# Changing a nanobody against a Nocardiopsis monooxygenase family protein

The target was an antibiotic biosynthesis monooxygenase family protein from Nocardiopsis.

Target sequence: MLTLIITFTVTGDPDAFVEAQSAVIAHASGFPGFGGSQLHRSLTDPNTYVEVVEWADADAHRAAVADPDFRLRLGEMARHVTASSDRFEPIGAH

Starting nanobody, numbered sequentially along the chain: DVQLQESGGGLVQAGGSLRLSCAASGSILSLFYLGWWRQAPGKEREFVARILDSGDTYLADSVKGRFTISIDSAENTLALQMNRLKPEDTAVYYCFAIDELFYWGQGTQVTVSS

The predicted pose of the binder on its target:
């Protein structure tokens, strides 16, 4: 299990970002090994969002990002936000 | 993972030119999305330009016609040619890339004096 955690800071219209991000996730959900996504909006800064995305493994994620249509959607979303991200593995469950 | 390092910033008079470079760890041609953002004092980070692995480019309206984004495959760098610089272009300029993650450089200062 590979977990991606992405922090977004919207630099323009938040609705345009959310729509673009939704299109990315809808496309991602068609790839082998996609494990779901949860987008969160900060309660204290309306321009800050955090997304937690699950992939079966790093190979599944890499294969999805290699797809030209996925890349196009990522690039379109990226015009609306600054983003930082990292990869995590789960180490605890409740 | 990809590390990005900017260079070429400095002090220049209005109307002048600067060329920024961004070096990547590994081949820059393996990155499908490369771009520049900037942040002026007291302002949020602002999109400047991006180039895709297809060669397609897009520039913000505020810099269109003055800035050019390109990949220098011989030098393995992303470049931003900045012409007809204005005091409003004063900012820290950040290199940005997308691959499996979102990657940022540390930034290079550009100061345009009137």
């Amino acid at each position: 299990m590979l977990t991606l955690i992405i922090t977004f800071t919207v630099t323009g219209d938040p609705d345009a970002f959310v729509e673009a991000q939704s299109a990315v996730i809808a496309h991602a959900s068609g790839f082998p090994g996609f494990g779901g996504s949860q987008l969160h909006r900060s309660l204290t800064d309306p321009n800050t969002y955090v997304e937690v995305v699950e992939w079966a493994d790093a190979d599944a994620h890499r294969a999805a990002v290699a797809d030209p249509d996925f890349r196009l959607r990522l690039g379109e979303m990226a015009r609306h936000v600054t983003a930082s991200s990292d990869r995590f593995e789960p180490i605890g469950a409740h | 993972d990809v590390q990005l390092q900017e260079s070429g910033g400095g002090l220049v008079q209005a109307g002048g030119s600067l060329r920024l470079s961004c070096a990547a760890s590994g081949s820059i041609l393996s990155l499908f999305y490369l771009g520049w953002w900037r942040q002026a004092p007291g302002k949020e980070r602002e999109f400047v330009a991006r180039i895709l692995d297809s060669g397609d480019t897009y520039l913000a309206d505020s810099v269109k016609g003055r800035f050019t984004i390109s990949i220098d495959s011989a030098e393995n760098t992303l470049a931003l040619q900045m012409n007809r610089l204005k005091p409003e272009d004063t900012a820290v300029y950040y290199c940005f890339a997308i691959d499996e993650l979102f990657y940022w450089g540390q930034g290079t200062q550009v100061t345009v004096s009137s």

Every structure, gain, loss and neutral result described here was estimated by computation, not measured.

1. Y33→R, in CDR1, had a strongly negative predicted effect. The tyrosine had rested against target G75 and A78, small helix residues that leave room for a flat ring. The variant could not be placed reliably on the target, so its contacts were unknown, but a flexible, charged arginine plausibly suited that surface poorly.

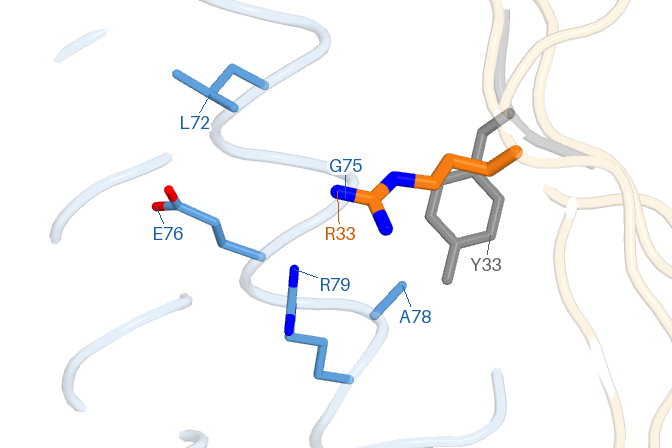
Y33→R beside target G75, A78 and R79, with the old side chain gray, the new one orange and target residues blue. The close-ups each come from a single predicted structure, whose polar contacts are dashed; a bond that most other predictions lack is treated as absent in the text.

2. For F32→L, also in CDR1, the predicted effect was negative. The phenylalanine had lain against R71 and L74 in a target helix. No dependable binding arrangement emerged for the variant, so it was only an inference that the smaller leucine covered this patch less well. The starting design remained the reference.

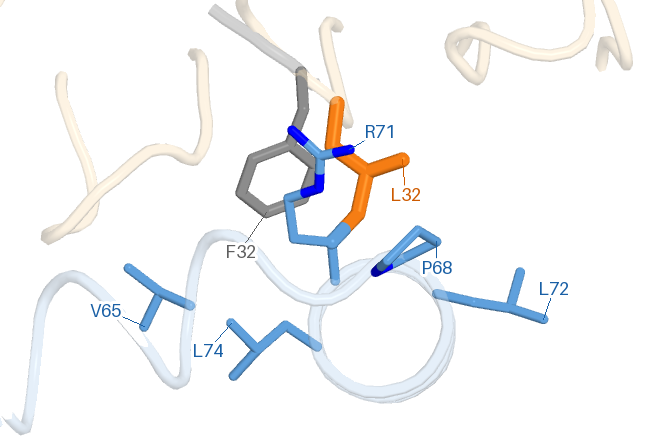
F32→L with target V65, R71 and L74 among the surrounding residues.

3. Y58→D, in CDR2, had a positive predicted effect. Where the tyrosine had leaned against target R79, the aspartate formed a salt bridge with it. Pairing opposite charges apparently served this arginine better than contact with a ring. The variant became the reference, and D58 was carried forward.

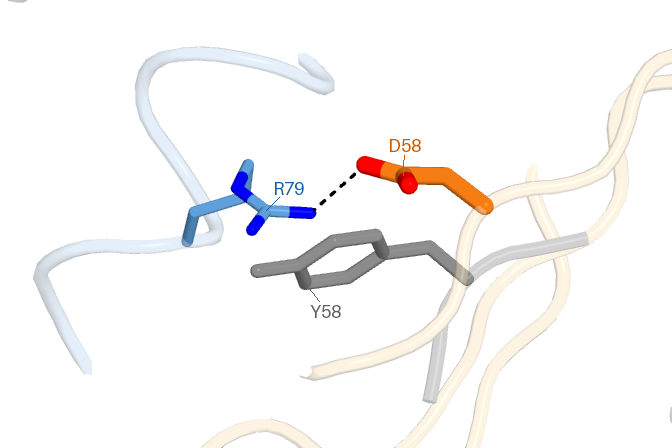
Y58→D next to target R79.

4. F32→L, tried on the new reference, again gave a negative predicted effect. Here the phenylalanine reached target V65, R71 and L74, whereas leucine kept only R71. Binder R50 gained contact with target R79, but that seemingly did not offset the loss of the nonpolar partners.

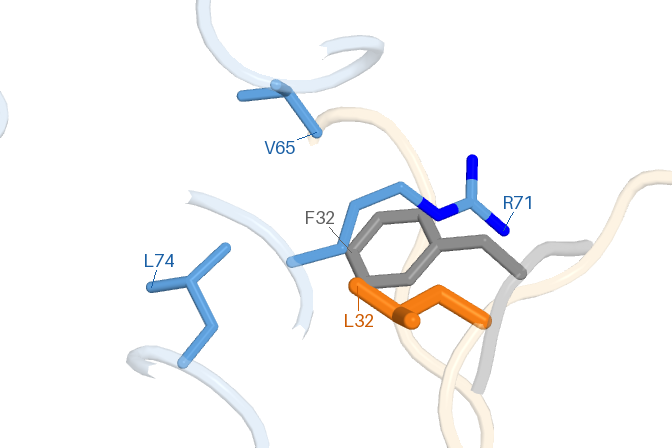
F32→L facing target V65, R71 and L74.

5. The predicted effect of F32→Q was strongly negative. The variant's position on the target was too uncertain to read contacts from. A polar amide was probably a poor substitute for a ring beside target V65 and L74, which fitted the milder loss with nonpolar leucine.

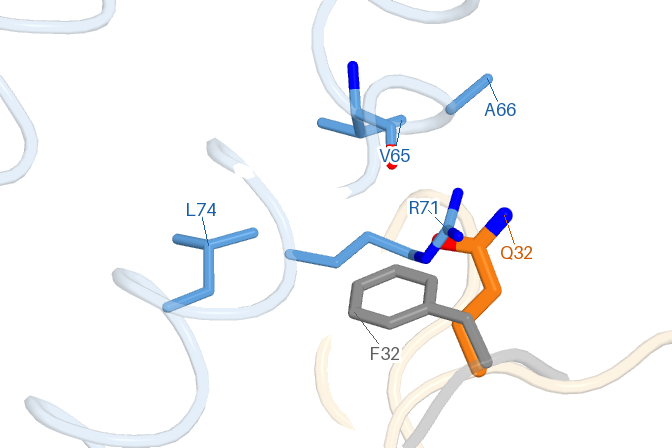
F32→Q near target V65, A66, R71 and L74.

6. In CDR3, L101→F produced a negative predicted effect. Leucine had fitted along target strand residues S85, D86 and R87. Phenylalanine kept R87 and reached target L4 but left S85 and D86, and neighbouring binder E100 lost its salt bridge to R87. Although binder F102 gained contact with target S84, the bulkier ring may have unsettled the loop.

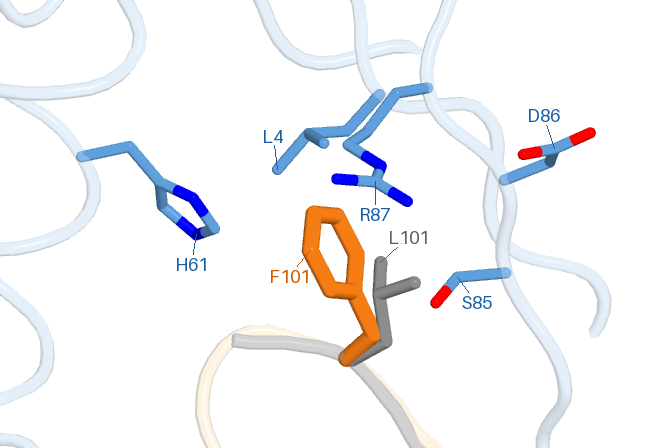
L101→F with target L4, H61, S85, D86 and R87.

7. F102→S, in CDR3, was strongly negative in its predicted effect. The phenylalanine had pressed against target strand residues I6 and A83 while its backbone hydrogen-bonded to target S85. Serine kept that bond and added hydrogen bonds to S85 and the backbone of A83. These polar links apparently could not replace the ring's nonpolar contact.

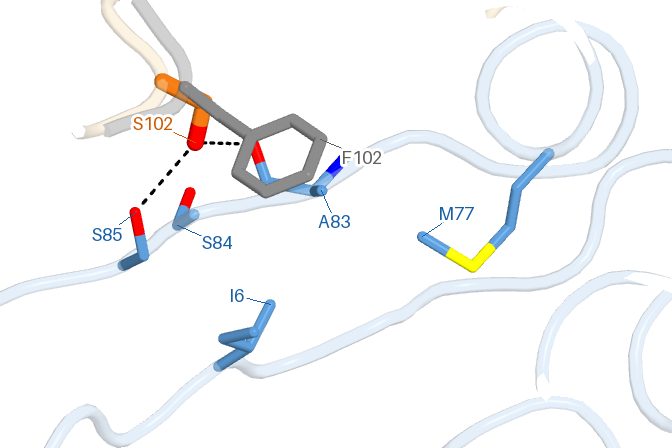
F102→S beside target I6, M77, A83, S84 and S85.

8. With E100→S, in CDR3, the predicted effect was negative. Glutamate had contacted target H61 and R62 and formed salt bridges with target R62 and R87. The short, neutral serine only grazed target H61 and V65, suggesting that this position needed charge, reach or both.

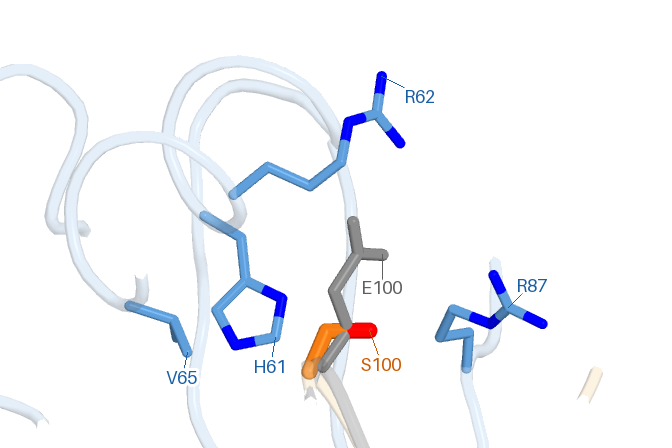
E100→S among target H61, R62, V65 and R87.

9. F32→I had a negative predicted effect. Like leucine, isoleucine held target R71 but lost V65 and L74, while binder R50 gained contact with target R79. The agreement between the two isomers suggested that nonpolar character was insufficient without the span of a ring.

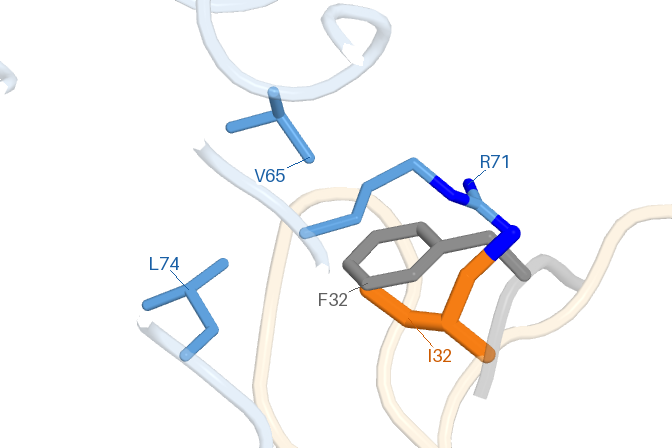
F32→I opposite target V65, R71 and L74.

10. A strongly negative predicted effect followed F102→L. Leucine merely brushed target A83 and S85, without the contact with target I6 or the backbone hydrogen bond to S85. Binder framework residue W37 also lost target T11 and V81, so this seemingly mild change appeared to disturb the fit beyond CDR3.

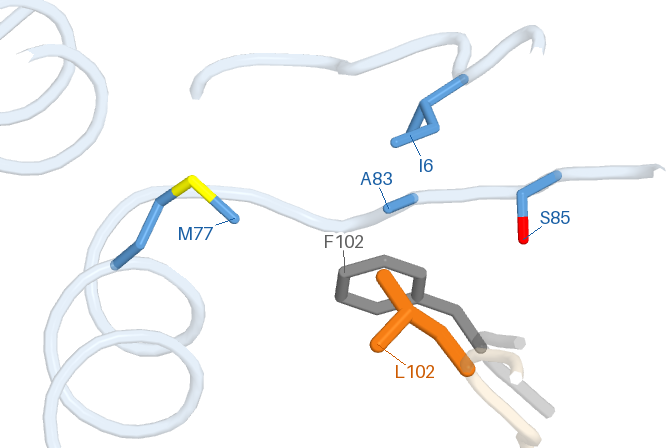
F102→L near target I6, M77, A83 and S85.

11. The predicted effect of L31→F, in CDR1, was neutral. Neither side chain made lasting contact with the target, which probably explained why this position tolerated a change when its neighbour F32 did not. The reference kept its leucine.

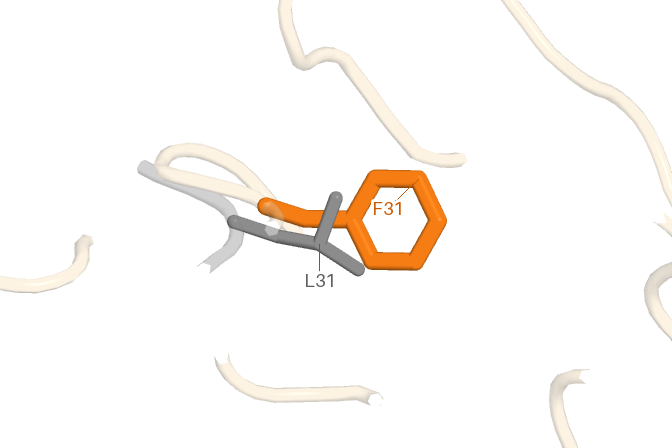
L31→F, with no target residue close enough to be drawn.

12. For F102→V, the predicted effect was negative. Valine retained contact with target A83 and the backbone hydrogen bond to target S85 but did not reach I6. It cost less than the larger leucine, so size alone did not order the results. Keeping both the backbone bond and some nonpolar contact may have limited the damage.

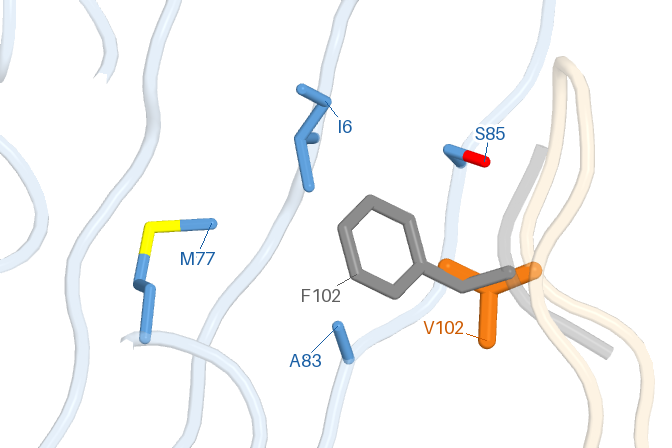
F102→V with target I6, M77, A83 and S85.

13. I98→G, in CDR3, gave a negative predicted effect. Isoleucine had only skimmed target L74 and A78, and glycine made no consistent contact. Elsewhere, binder Y33 gained target L74, and binder R50 met target R79 and hydrogen-bonded to the backbone of target G75, but binder E100 lost its salt bridge to target R87. The isoleucine may have supported a loop shape that flexible glycine could not hold.

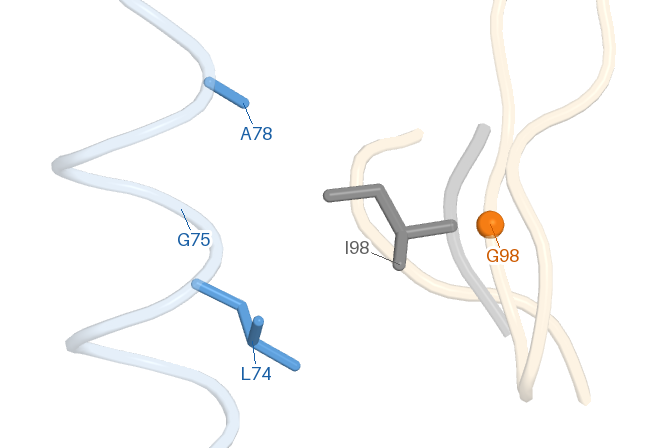
I98→G beside target L74, G75 and A78.

14. F96→I, in CDR3, had a positive predicted effect. The phenylalanine had touched target A78, while isoleucine had no persistent target partner, so local contacts did not explain the gain. In the binder framework, E44 gained a hydrogen bond to the backbone of target G12 and R45 gained one to target T82, while W104 lost its bond to the backbone of target A83. The smaller residue may have let the framework settle differently. This variant, carrying D58 and I96, became the reference.

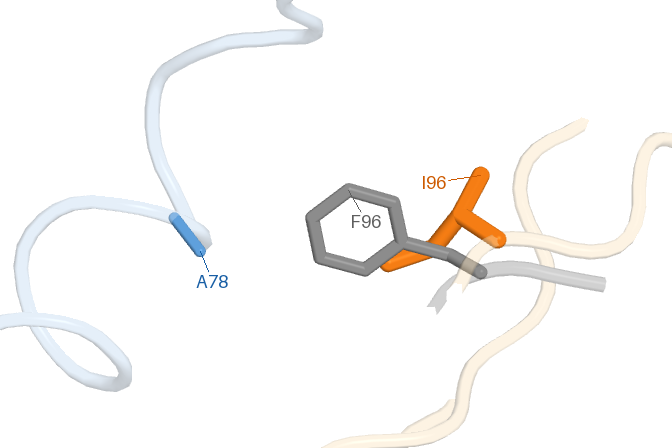
F96→I next to target A78.

15. The predicted effect of Y33→F was strongly negative. Removing the hydroxyl left the ring against target G75 and A78. Binder E44 lost its hydrogen bond to target G12, while binder W104 regained its bond to target A83 and binder F32 regained contact with target V65. These shifts partly reversed those seen with I96, but they did not clearly account for so large a loss.

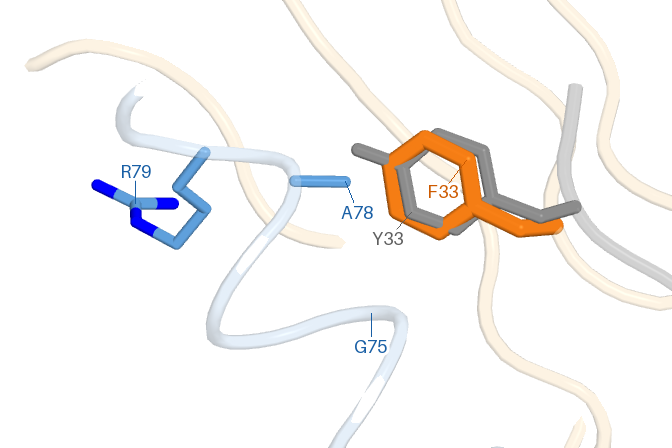
Y33→F facing target G75, A78 and R79.

16. F102→N had a strongly negative predicted effect. In the reference, the ring nestled against target I6, M77 and A83, with the backbone bonded to target S85. The variant yielded no trustworthy placement, but a small polar side chain presumably matched this nonpolar patch poorly, as serine had.

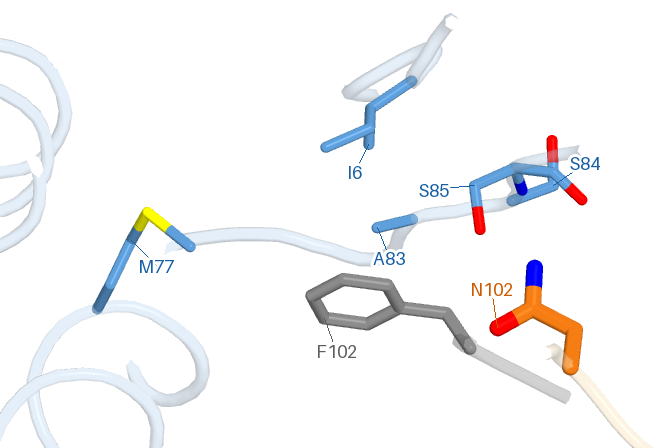
F102→N among target I6, M77, A83, S84 and S85.

The best design overall was variant 14, which carried Y58→D + F96→I. Relative to the start, the combined predicted effect was strongly positive, and the interface was modelled with moderate confidence.

Final sequence: DVQLQESGGGLVQAGGSLRLSCAASGSILSLFYLGWWRQAPGKEREFVARILDSGDTDLADSVKGRFTISIDSAENTLALQMNRLKPEDTAVYYCIAIDELFYWGQGTQVTVSS

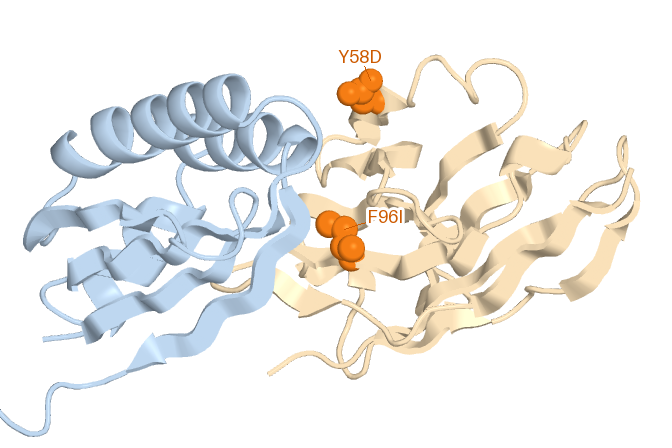
The whole final complex, with the target pale blue, the binder pale orange and the side chains from Y58→D + F96→I as orange spheres.

The predictions favored a binder with aromatic rings on the target's nonpolar surfaces: F102 against target I6, M77 and A83, F32 against target R71 and L74, and Y33 over target G75 and A78. They also favored acidic partners for the target's arginines, with binder D58 meeting R79 and binder E100 meeting R62 and R87. Binder D53 paired similarly with target R71, and framework residues W37, E44, R45 and F47 added contact, though none of these was varied.

Within CDR3, the predictions preferred leucine to phenylalanine at 101, along the target strand, and isoleucine to phenylalanine at 96. They argued against smaller aliphatic or polar residues at binder positions 32 and 102, serine at 100, glycine at 98, and arginine or even phenylalanine in place of the tyrosine at 33.